# Minibinder design against a tRNA 2'-O-methylase

Target, a tRNA 2'-O-methylase from candidate phyla bacteria (possibly one domain of it): MKNIKFVKNTIKKECEDLGNVEDWFYRDHLLTVEKFAKELLRKLPAADEEILMLSVWLHDIQRVRGIKGDHAAAGAEEASRFLAELGYDKKIITAVKENIESHRCNSDDKMPSTIEGKILASADAMSHFVNDFYLDIATTSGKSTKQFKKWALEKIDRDYNKKIFFDFAKKMVEKQHDIILRFLEL

Starting binder: MFELNEDKFSPLERRFYDRFIEAMEEGGIEDPDRFFADFMDEVDPTDDEAQYLYFLFKFLLRVRRR

Folding the sequences together gives this model.
């Protein structure tokens, strides 16, 4: 795999240096998404590892680089530009761009259509359940209790029921999903 | 900010919450890992209950309730 280590190290350094994301973003979010993506890849060997790993490391490039605009669309364009500068062929760039455009699963007309896109969306959602994502929003977002509960119930439903595309993947984070639902009852 | 409704606590949640508040009133929790481990040793909850209580503990530490 040409340059995947370079792409990973570039994103790691930018998380540390640019000041657009917290220090934990690399360690707790991106590494966790990579971990789950690799676990899903082992059970889904038809997926292209290079396309998947590039998609994993670039899917949040919009946040890492502080780019204005729609997260998925602006991130997909920036990832495409970055990969073109590195000399990736257009087939790979197009696949990664599509995976990033669809990874949020927040619009019926832009859902993942490839196995790599489905793995990315699933791994991203799985990371939210095992990390402090929901705790961070609960304590730092400024939302009232009612606002937070409404947002969180909608977000949990999308993460668990729309973004995780494989029953075995849902099982892997089922306990964490249930914990957050119980927490929201309080 | 998200606020817990204490009326919704299970007996286990109530016991843990009361222990946390008592510790905060006694000067705070200097070693969170030891505090949690001591409660787990005393109560011996199931693995699922322990995972849930740890999530609740992390929330309480973030808001530092008294």
């Amino acid at each position: 795999m040409k340059n995947i280590k370079f792409v990973k190290n570039t994103i790691k350094k930018e998380c540390e240096d640019l000041g657009n994301v917290e220090d934990w973003f690399y360690r707790d979010h991106l590494l966790t998404v990579e971990k789950f993506a690799k676990e899903l890849l082992r059970k889904l060997p038809a997926a292209d590892e290079e396309i998947l790993m590039l998609s994993v490391w670039l899917h949040d490039i919009q946040r890492v680089r502080g780019i204005k605009g729609d997260h998925a669309a602006a991130g997909a364009e920036e990832a495409s530009r970055f990969l073109a500068e590195l000399g990736y062929d257009k087939k790979i760039i197009t696949a990664v761009k599509e995976n990033i455009e669809s990874h949020r699963c927040n619009s019926d007309d832009k859902m993942p259509s490839t196995i790599e896109g489905k793995i990315l969306a699933s791994a991203d959602a799985m990371s939210h359940f095992v990390n402090d994502f929901y705790l961070d929003i609960a304590t730092t977002s400024g939302k009232s209790t009612k606002q937070f509960k409404k947002w969180a119930l909608e977000k949990i439903d999308r993460d668990y029921n729309k973004k995780i595309f494989f029953d075995f993947a849902k099982k892997m984070v089922e306990k964490q999903h249930d914990i957050i639902l119980r927490f929201l009852e309080l | 900010m998200f606020e817990l409704n204490e009326d919704k606590f299970s007996p286990l949640e109530r016991r843990f919450y009361d222990r946390f508040i008592e510790a905060m009133e006694e000067g705070g929790i200097e070693d969170p890992d030891r505090f949690f481990a001591d409660f787990m040793d005393e109560v011996d909850p199931t693995d699922d209950e322990a995972q849930y209580l740890y999530f609740l503990f992390k929330f309480l530490l973030r808001v530092r309730r008294r």

All structures and binding outcomes here were computed, and none was measured experimentally.

## Round 1: E3A + L4R + F59N + R62Q

In the starting binder, E3 made a backbone hydrogen bond to target T145, and L4 lay against target F183 and L186. Binder F59 covered target L135, T139 and F183, while R62 formed salt bridges with target D132 and D136.

Versus the starting design, the variant was predicted to bind far worse and was dropped. It could not be placed reliably on the target. Making two hydrophobic contacts polar while removing a paired charge probably cost too much, though no single replacement can be blamed.

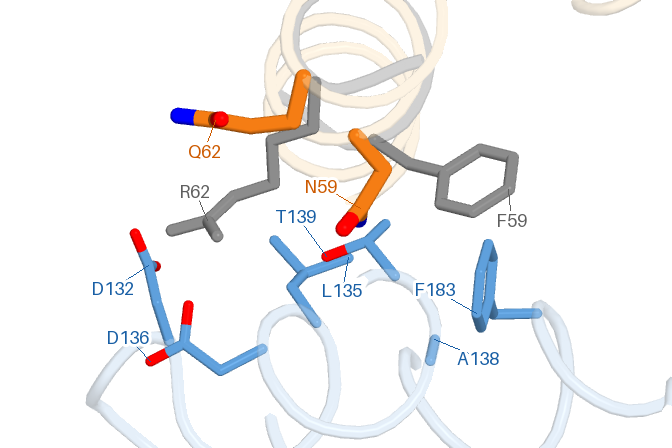
R62Q and F59N overlaid on the earlier pose near target D132, L135, D136 and F183, with old side chains gray, new ones orange and target residues blue. In every panel, a dashed line is a polar contact in that particular model; the description keeps to bonds found in a majority of the models.

## Round 2: N5D + K8R + Y52P + L56F

Binder N5 and K8 made backbone hydrogen bonds to target L186 and R182, respectively. Y52 rested on target I179, R182 and F183, and L56 grazed target L186.

Introducing these replacements lowered the predicted affinity, and the starting sequence remained the working design. Both hydrogen bonds survived, and binder F56 took up contact with target L186 as R8 gave it up. P52 reached only target I179. Proline was a likely liability, covering less surface and tending to distort the binder's third helix.

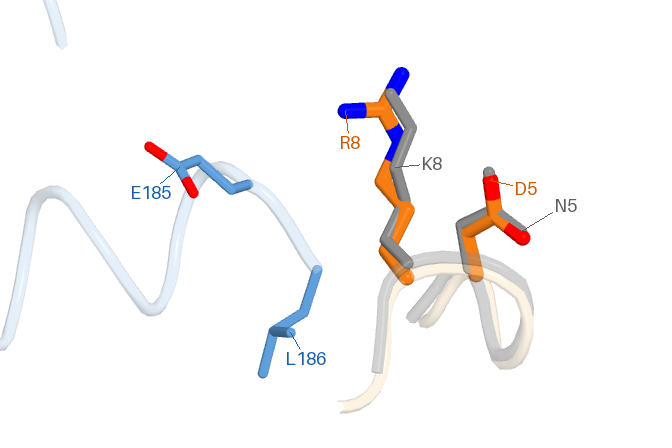
K8R and N5D beside target E185 and L186.

## Round 3: F9L + F55D

Binder F9 touched target L186, and F55 sat among target L135, I179, I180 and F183.

Set against the working design, this variant's computed binding was far inferior, and it was discarded. L9 kept its contact, but D55 lost target L135 and I180. Binder M1 also lost its hydrogen bond to target K143, and F2 came away from target A138 and F183. The likeliest cause was a carboxylate pushed into a hydrophobic patch, where nothing compensates for shedding its water.

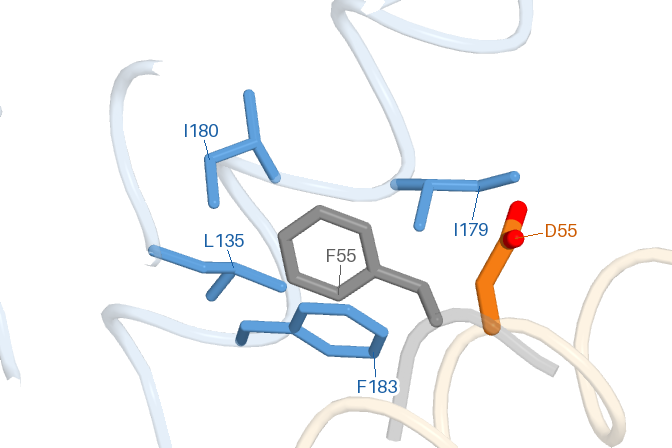
F55D with target L135, I179, I180 and F183.

## Round 4: F2T + Y52F + F55E + F59I

Binder F2 nestled among target A138, T145, F148, K149 and F183. The other three aromatics, Y52, F55 and F59, lined the third helix and also met target F183.

With these replacements, predicted affinity fell sharply, and none was kept. No dependable model of the complex emerged. Three of the four rings around target F183 were gone, and position 55 again carried an acid, either of which could have undone the hydrophobic interface.

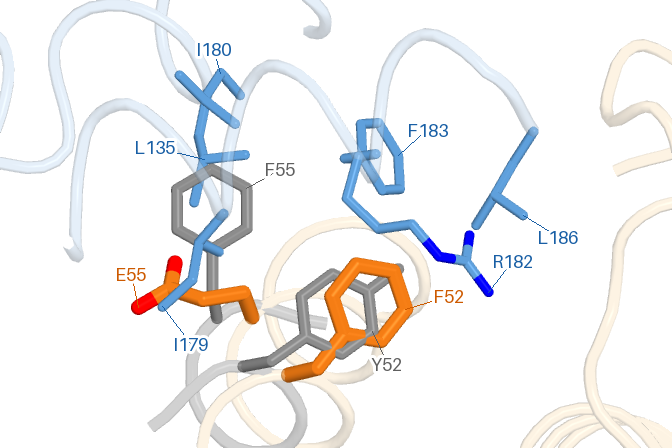
Y52F and F55E near target L135, I179, I180, R182 and F183.

## Round 5: E3R + F55Y

Binder E3 held target T145 through a backbone hydrogen bond, and F55 occupied the hydrophobic patch around target I179.

The variant was predicted to bind about as well as the working design, which stayed unchanged. R3 kept the hydrogen bond despite the reversed charge, as expected of a main-chain interaction. Y55 touched the same target residues as phenylalanine, suggesting that the site had room for a hydroxyl on the ring.

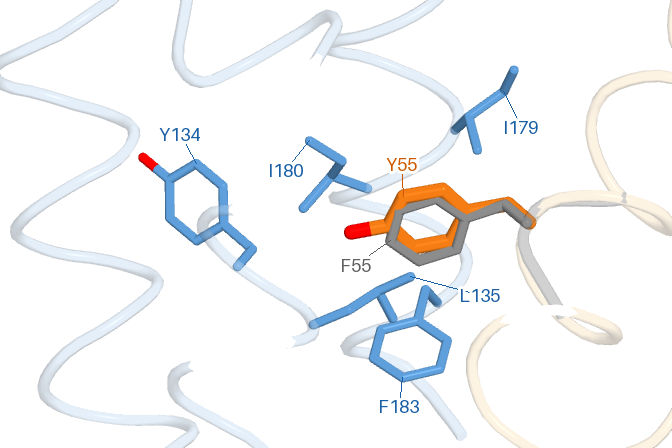
F55Y with target Y134, L135, I179, I180 and F183.

## Round 6: F2L + E3T + N5R + L56V

Binder F2 filled the site around target F148, E3 and N5 made backbone hydrogen bonds to target T145 and L186, and L56 sat at the interface's edge.

Introducing this set left the predicted affinity about the same, and it was not adopted. L2 retained only target F148 and F183. Both hydrogen bonds persisted and R5 leaned on target L186, although binder K8 lost its contacts. A smaller hydrophobic residue thus seemed sufficient at position 2, at least in this combination.

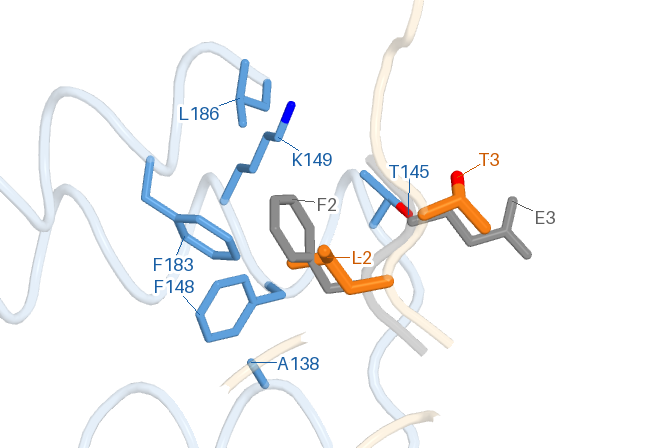
F2L and E3T near target A138, T145, F148, K149 and F183.

## Round 7: E3Q + D48Q

Binder D48 formed a salt bridge with target K175, and E3 made its backbone bond to target T145.

The variant's modelled binding was essentially indistinguishable from that of the working design, which was retained. Q3 kept the backbone bond, and Q48 still touched target K175 without the charge pairing. That salt bridge probably contributed little, as is common where water competes for the charges.

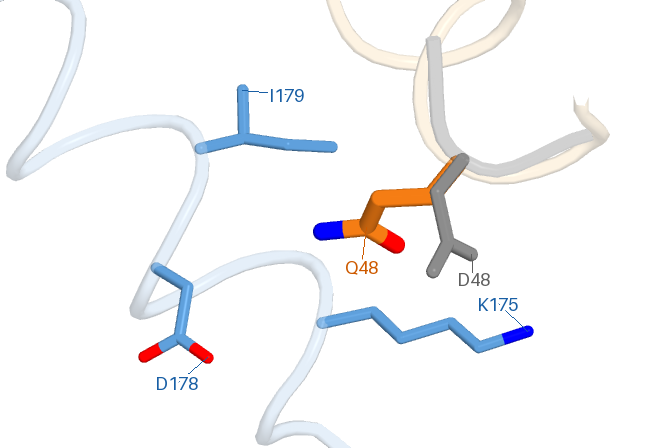
D48Q beside target K175, D178 and I179.

## Round 8: Q51L + K58R + F59Y + V63L

Binder Q51 brushed target K175, Q176 and I179, and V63 brushed target T139. K58 paired with target D132, and F59 covered target L135, T139 and F183.

With these replacements, the computed affinity fell, so they were set aside. R58 and Y59 kept their predecessors' partners, while L51 and L63 remained marginal. The contacts did not explain the loss.

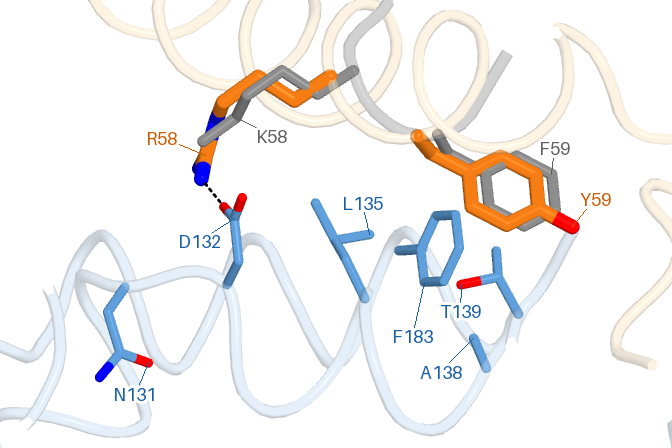
F59Y and K58R near target D132, L135, T139 and F183.

## Round 9: L4W + F55V

Binder L4 lay against target F183 and L186, and F55 spanned target L135, I179, I180 and F183.

Versus the working design, this pair was predicted to bind worse and was not carried forward. W4 kept both partners, but V55 no longer reached target I180 or F183. The binder's N-terminal loop also rearranged its contacts, losing the M1 bond to target K143. Valine, short and a poor helix former, probably could not stand in for the ring despite being hydrophobic.

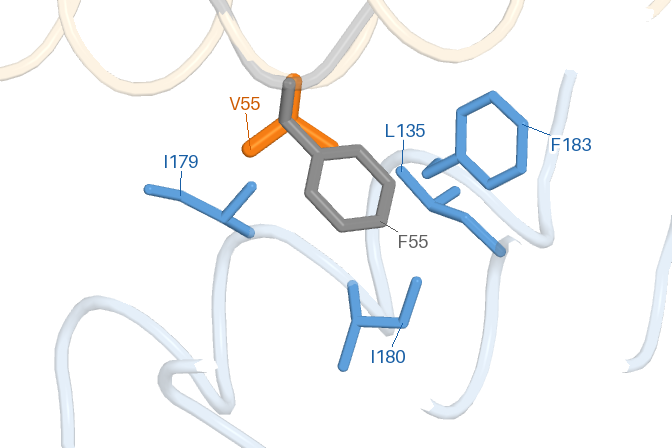
F55V with target L135, I179, I180 and F183.

## Round 10: Q51K + F55G + L56K + K58Y

Binder Q51 and L56 made only glancing contacts. F55 filled the hydrophobic patch, and K58 formed a salt bridge with target D132.

Introducing these replacements greatly lowered the predicted affinity, and the working design stood. The variant's position on the target was too uncertain to assign contacts. Glycine would be expected to empty the patch and loosen the helix, and losing the charge at 58 may have added to the damage.

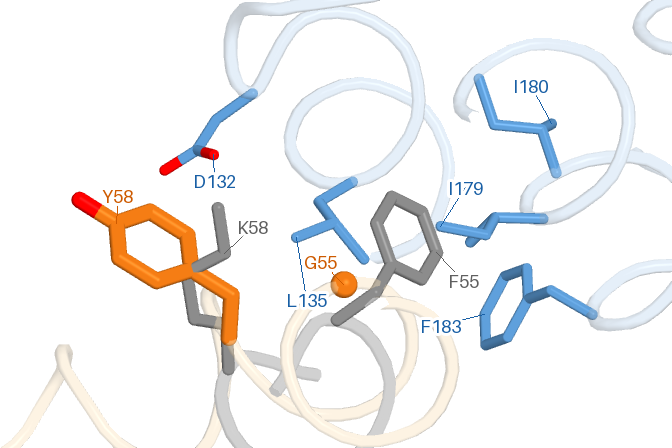
F55G and K58Y overlaid on the earlier pose near target D132, L135, I179, I180 and F183.

## Round 11: Y52M + F55Y

Binder Y52 rested on target I179, R182 and F183, next to F55 in the hydrophobic patch.

Set against the working design, the variant showed superior predicted binding and became the new working design. Both residues kept the same target partners. Elsewhere, binder K8 gained contact with target E185, and E13 lost contact with target L186. Flexible methionine may have fitted the surface more closely. F55Y had brought no gain alongside E3R, which pointed to M52 or the pairing, although Y52M was never tried alone.

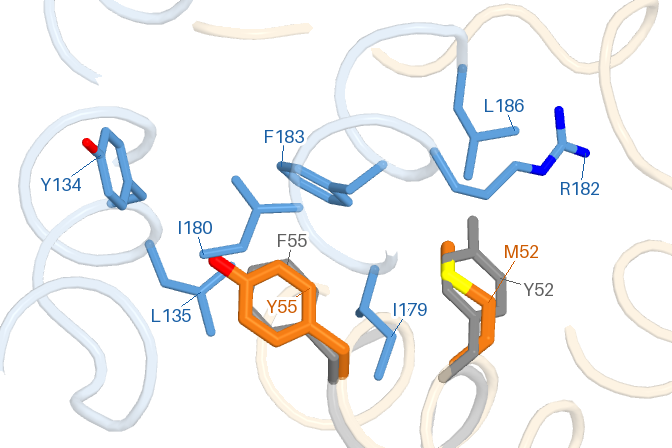
F55Y and Y52M near target L135, I179, I180, R182 and F183.

## Round 12: N5D + R62K

Binder N5 bonded backbone to backbone with target L186. R62 touched target L135 and formed salt bridges with target D132 and D136.

With this pair, predicted affinity stayed roughly where it was, and neither replacement was kept. D5 preserved the backbone bond, while K62 preserved both salt bridges and also touched target T139. Either positive side chain appeared to satisfy the two aspartates.

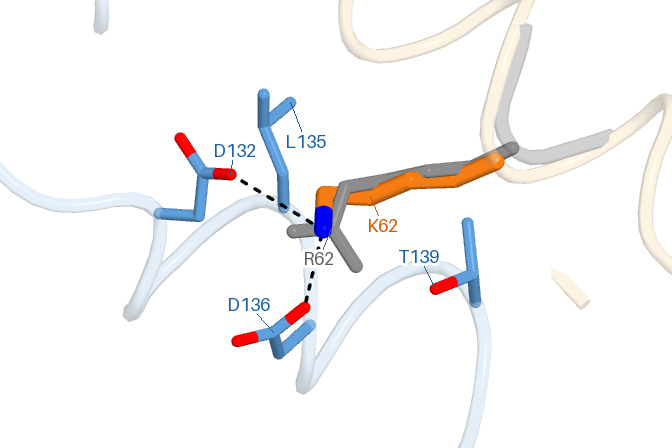
R62K with target D132, L135, D136 and T139.

## Round 13: D48N + R62E

Both binder residues were in salt bridges, D48 with target K175 and R62 with target D132 and D136.

The variant was predicted to bind worse than the working design and was dropped. N48 still hydrogen-bonded to target K175, but E62 lost both salt bridges and touched only target T139. Since neutralizing position 48 had been tolerated earlier, an acid facing two aspartates was the more likely cause.

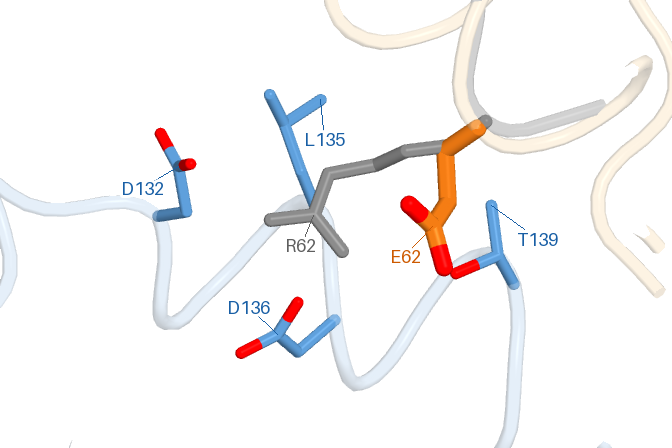
R62E with target D132, L135, D136 and T139.

## Round 14: M52R + Y55F + K58R + R62K

Binder M52 lay on target I179, R182 and F183, and Y55 filled the adjoining patch. K58 paired with target D132, and R62 with target D132 and D136.

Introducing these replacements lowered the modelled affinity, leaving the working design as it was. F55 kept its hydrophobic partners, and R58 and K62 kept the salt bridges. R52, however, lost target I179 and F183 and brought its positive charge close to target R182. Repulsion and lost hydrophobic contact there offered the most plausible explanation.

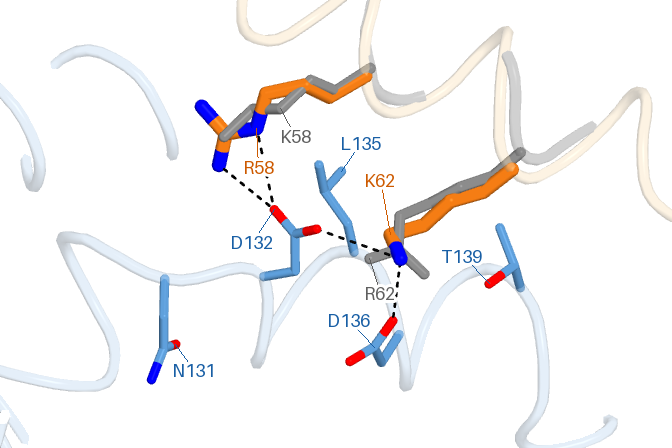
R62K and K58R near target D132, L135, D136 and T139.

## Round 15: L4P + S10N + R62K + R66Q

Binder L4 touched target L186, and S10 grazed target R182. R62 bridged target D132 and D136, and R66 hydrogen-bonded to the backbone of target T139.

The variant's predicted binding was superior to that of the working design, and all four replacements were kept. P4, N10 and Q66 made only light contacts. K62 held both salt bridges and touched target T139, while binder F2 gained target L186 and K8 lost target E185. Proline may have steadied the N-terminal loop, but the contacts did not clearly explain the gain, and R62K had brought none when paired with N5D.

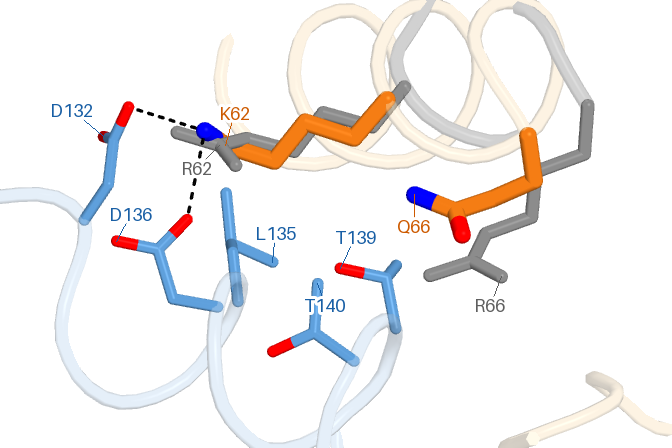
R62K and R66Q near target D132, D136, T139 and T140.

## The final design

The best design overall carried L4P + S10N + Y52M + F55Y + R62K + R66Q. It was predicted to bind better than the starting binder, with a confidently modelled interface.

Final sequence: MFEPNEDKFNPLERRFYDRFIEAMEEGGIEDPDRFFADFMDEVDPTDDEAQMLYYLFKFLLKVRRQ

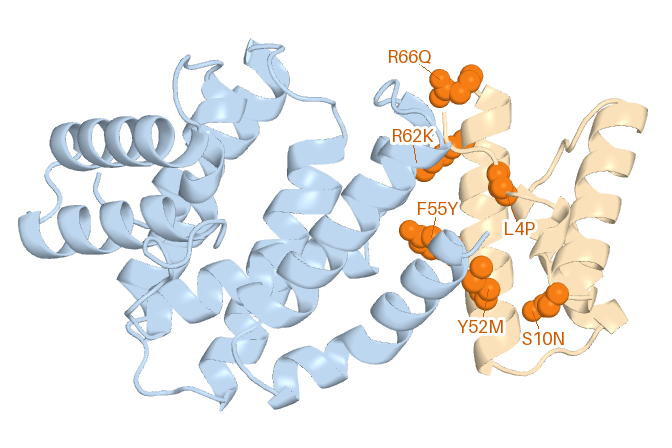
The whole final complex, with the target pale blue, the binder pale orange and the side chains that differ from the start as orange spheres.

## What this target wants from a binder

The predictions favored hydrophobic cover of target L135, I179, I180 and F183, supplied by binder positions 52, 55 and 59. Position 55 suited phenylalanine or tyrosine, and every variant with an acid, valine or glycine there fared worse. Methionine served at 52, where proline and arginine appeared only in variants predicted to be weaker. Phenylalanine remained the best-supported choice at 59, although its alternatives were never tried alone.

Opposite target D132 and D136, the models favored positive charge, with lysine at binder 58 and lysine or arginine at 62. They argued against an acid at 62 or a positive charge at 52, beside target R182. The salt bridge from binder 48 to target K175 appeared dispensable.

The binder's N-terminal loop was predicted to hold on through backbone hydrogen bonds and a hydrophobic side chain at position 2, phenylalanine or leucine, against target F148 and F183. Positions 3 and 5, which bonded through the main chain, tolerated varied side chains.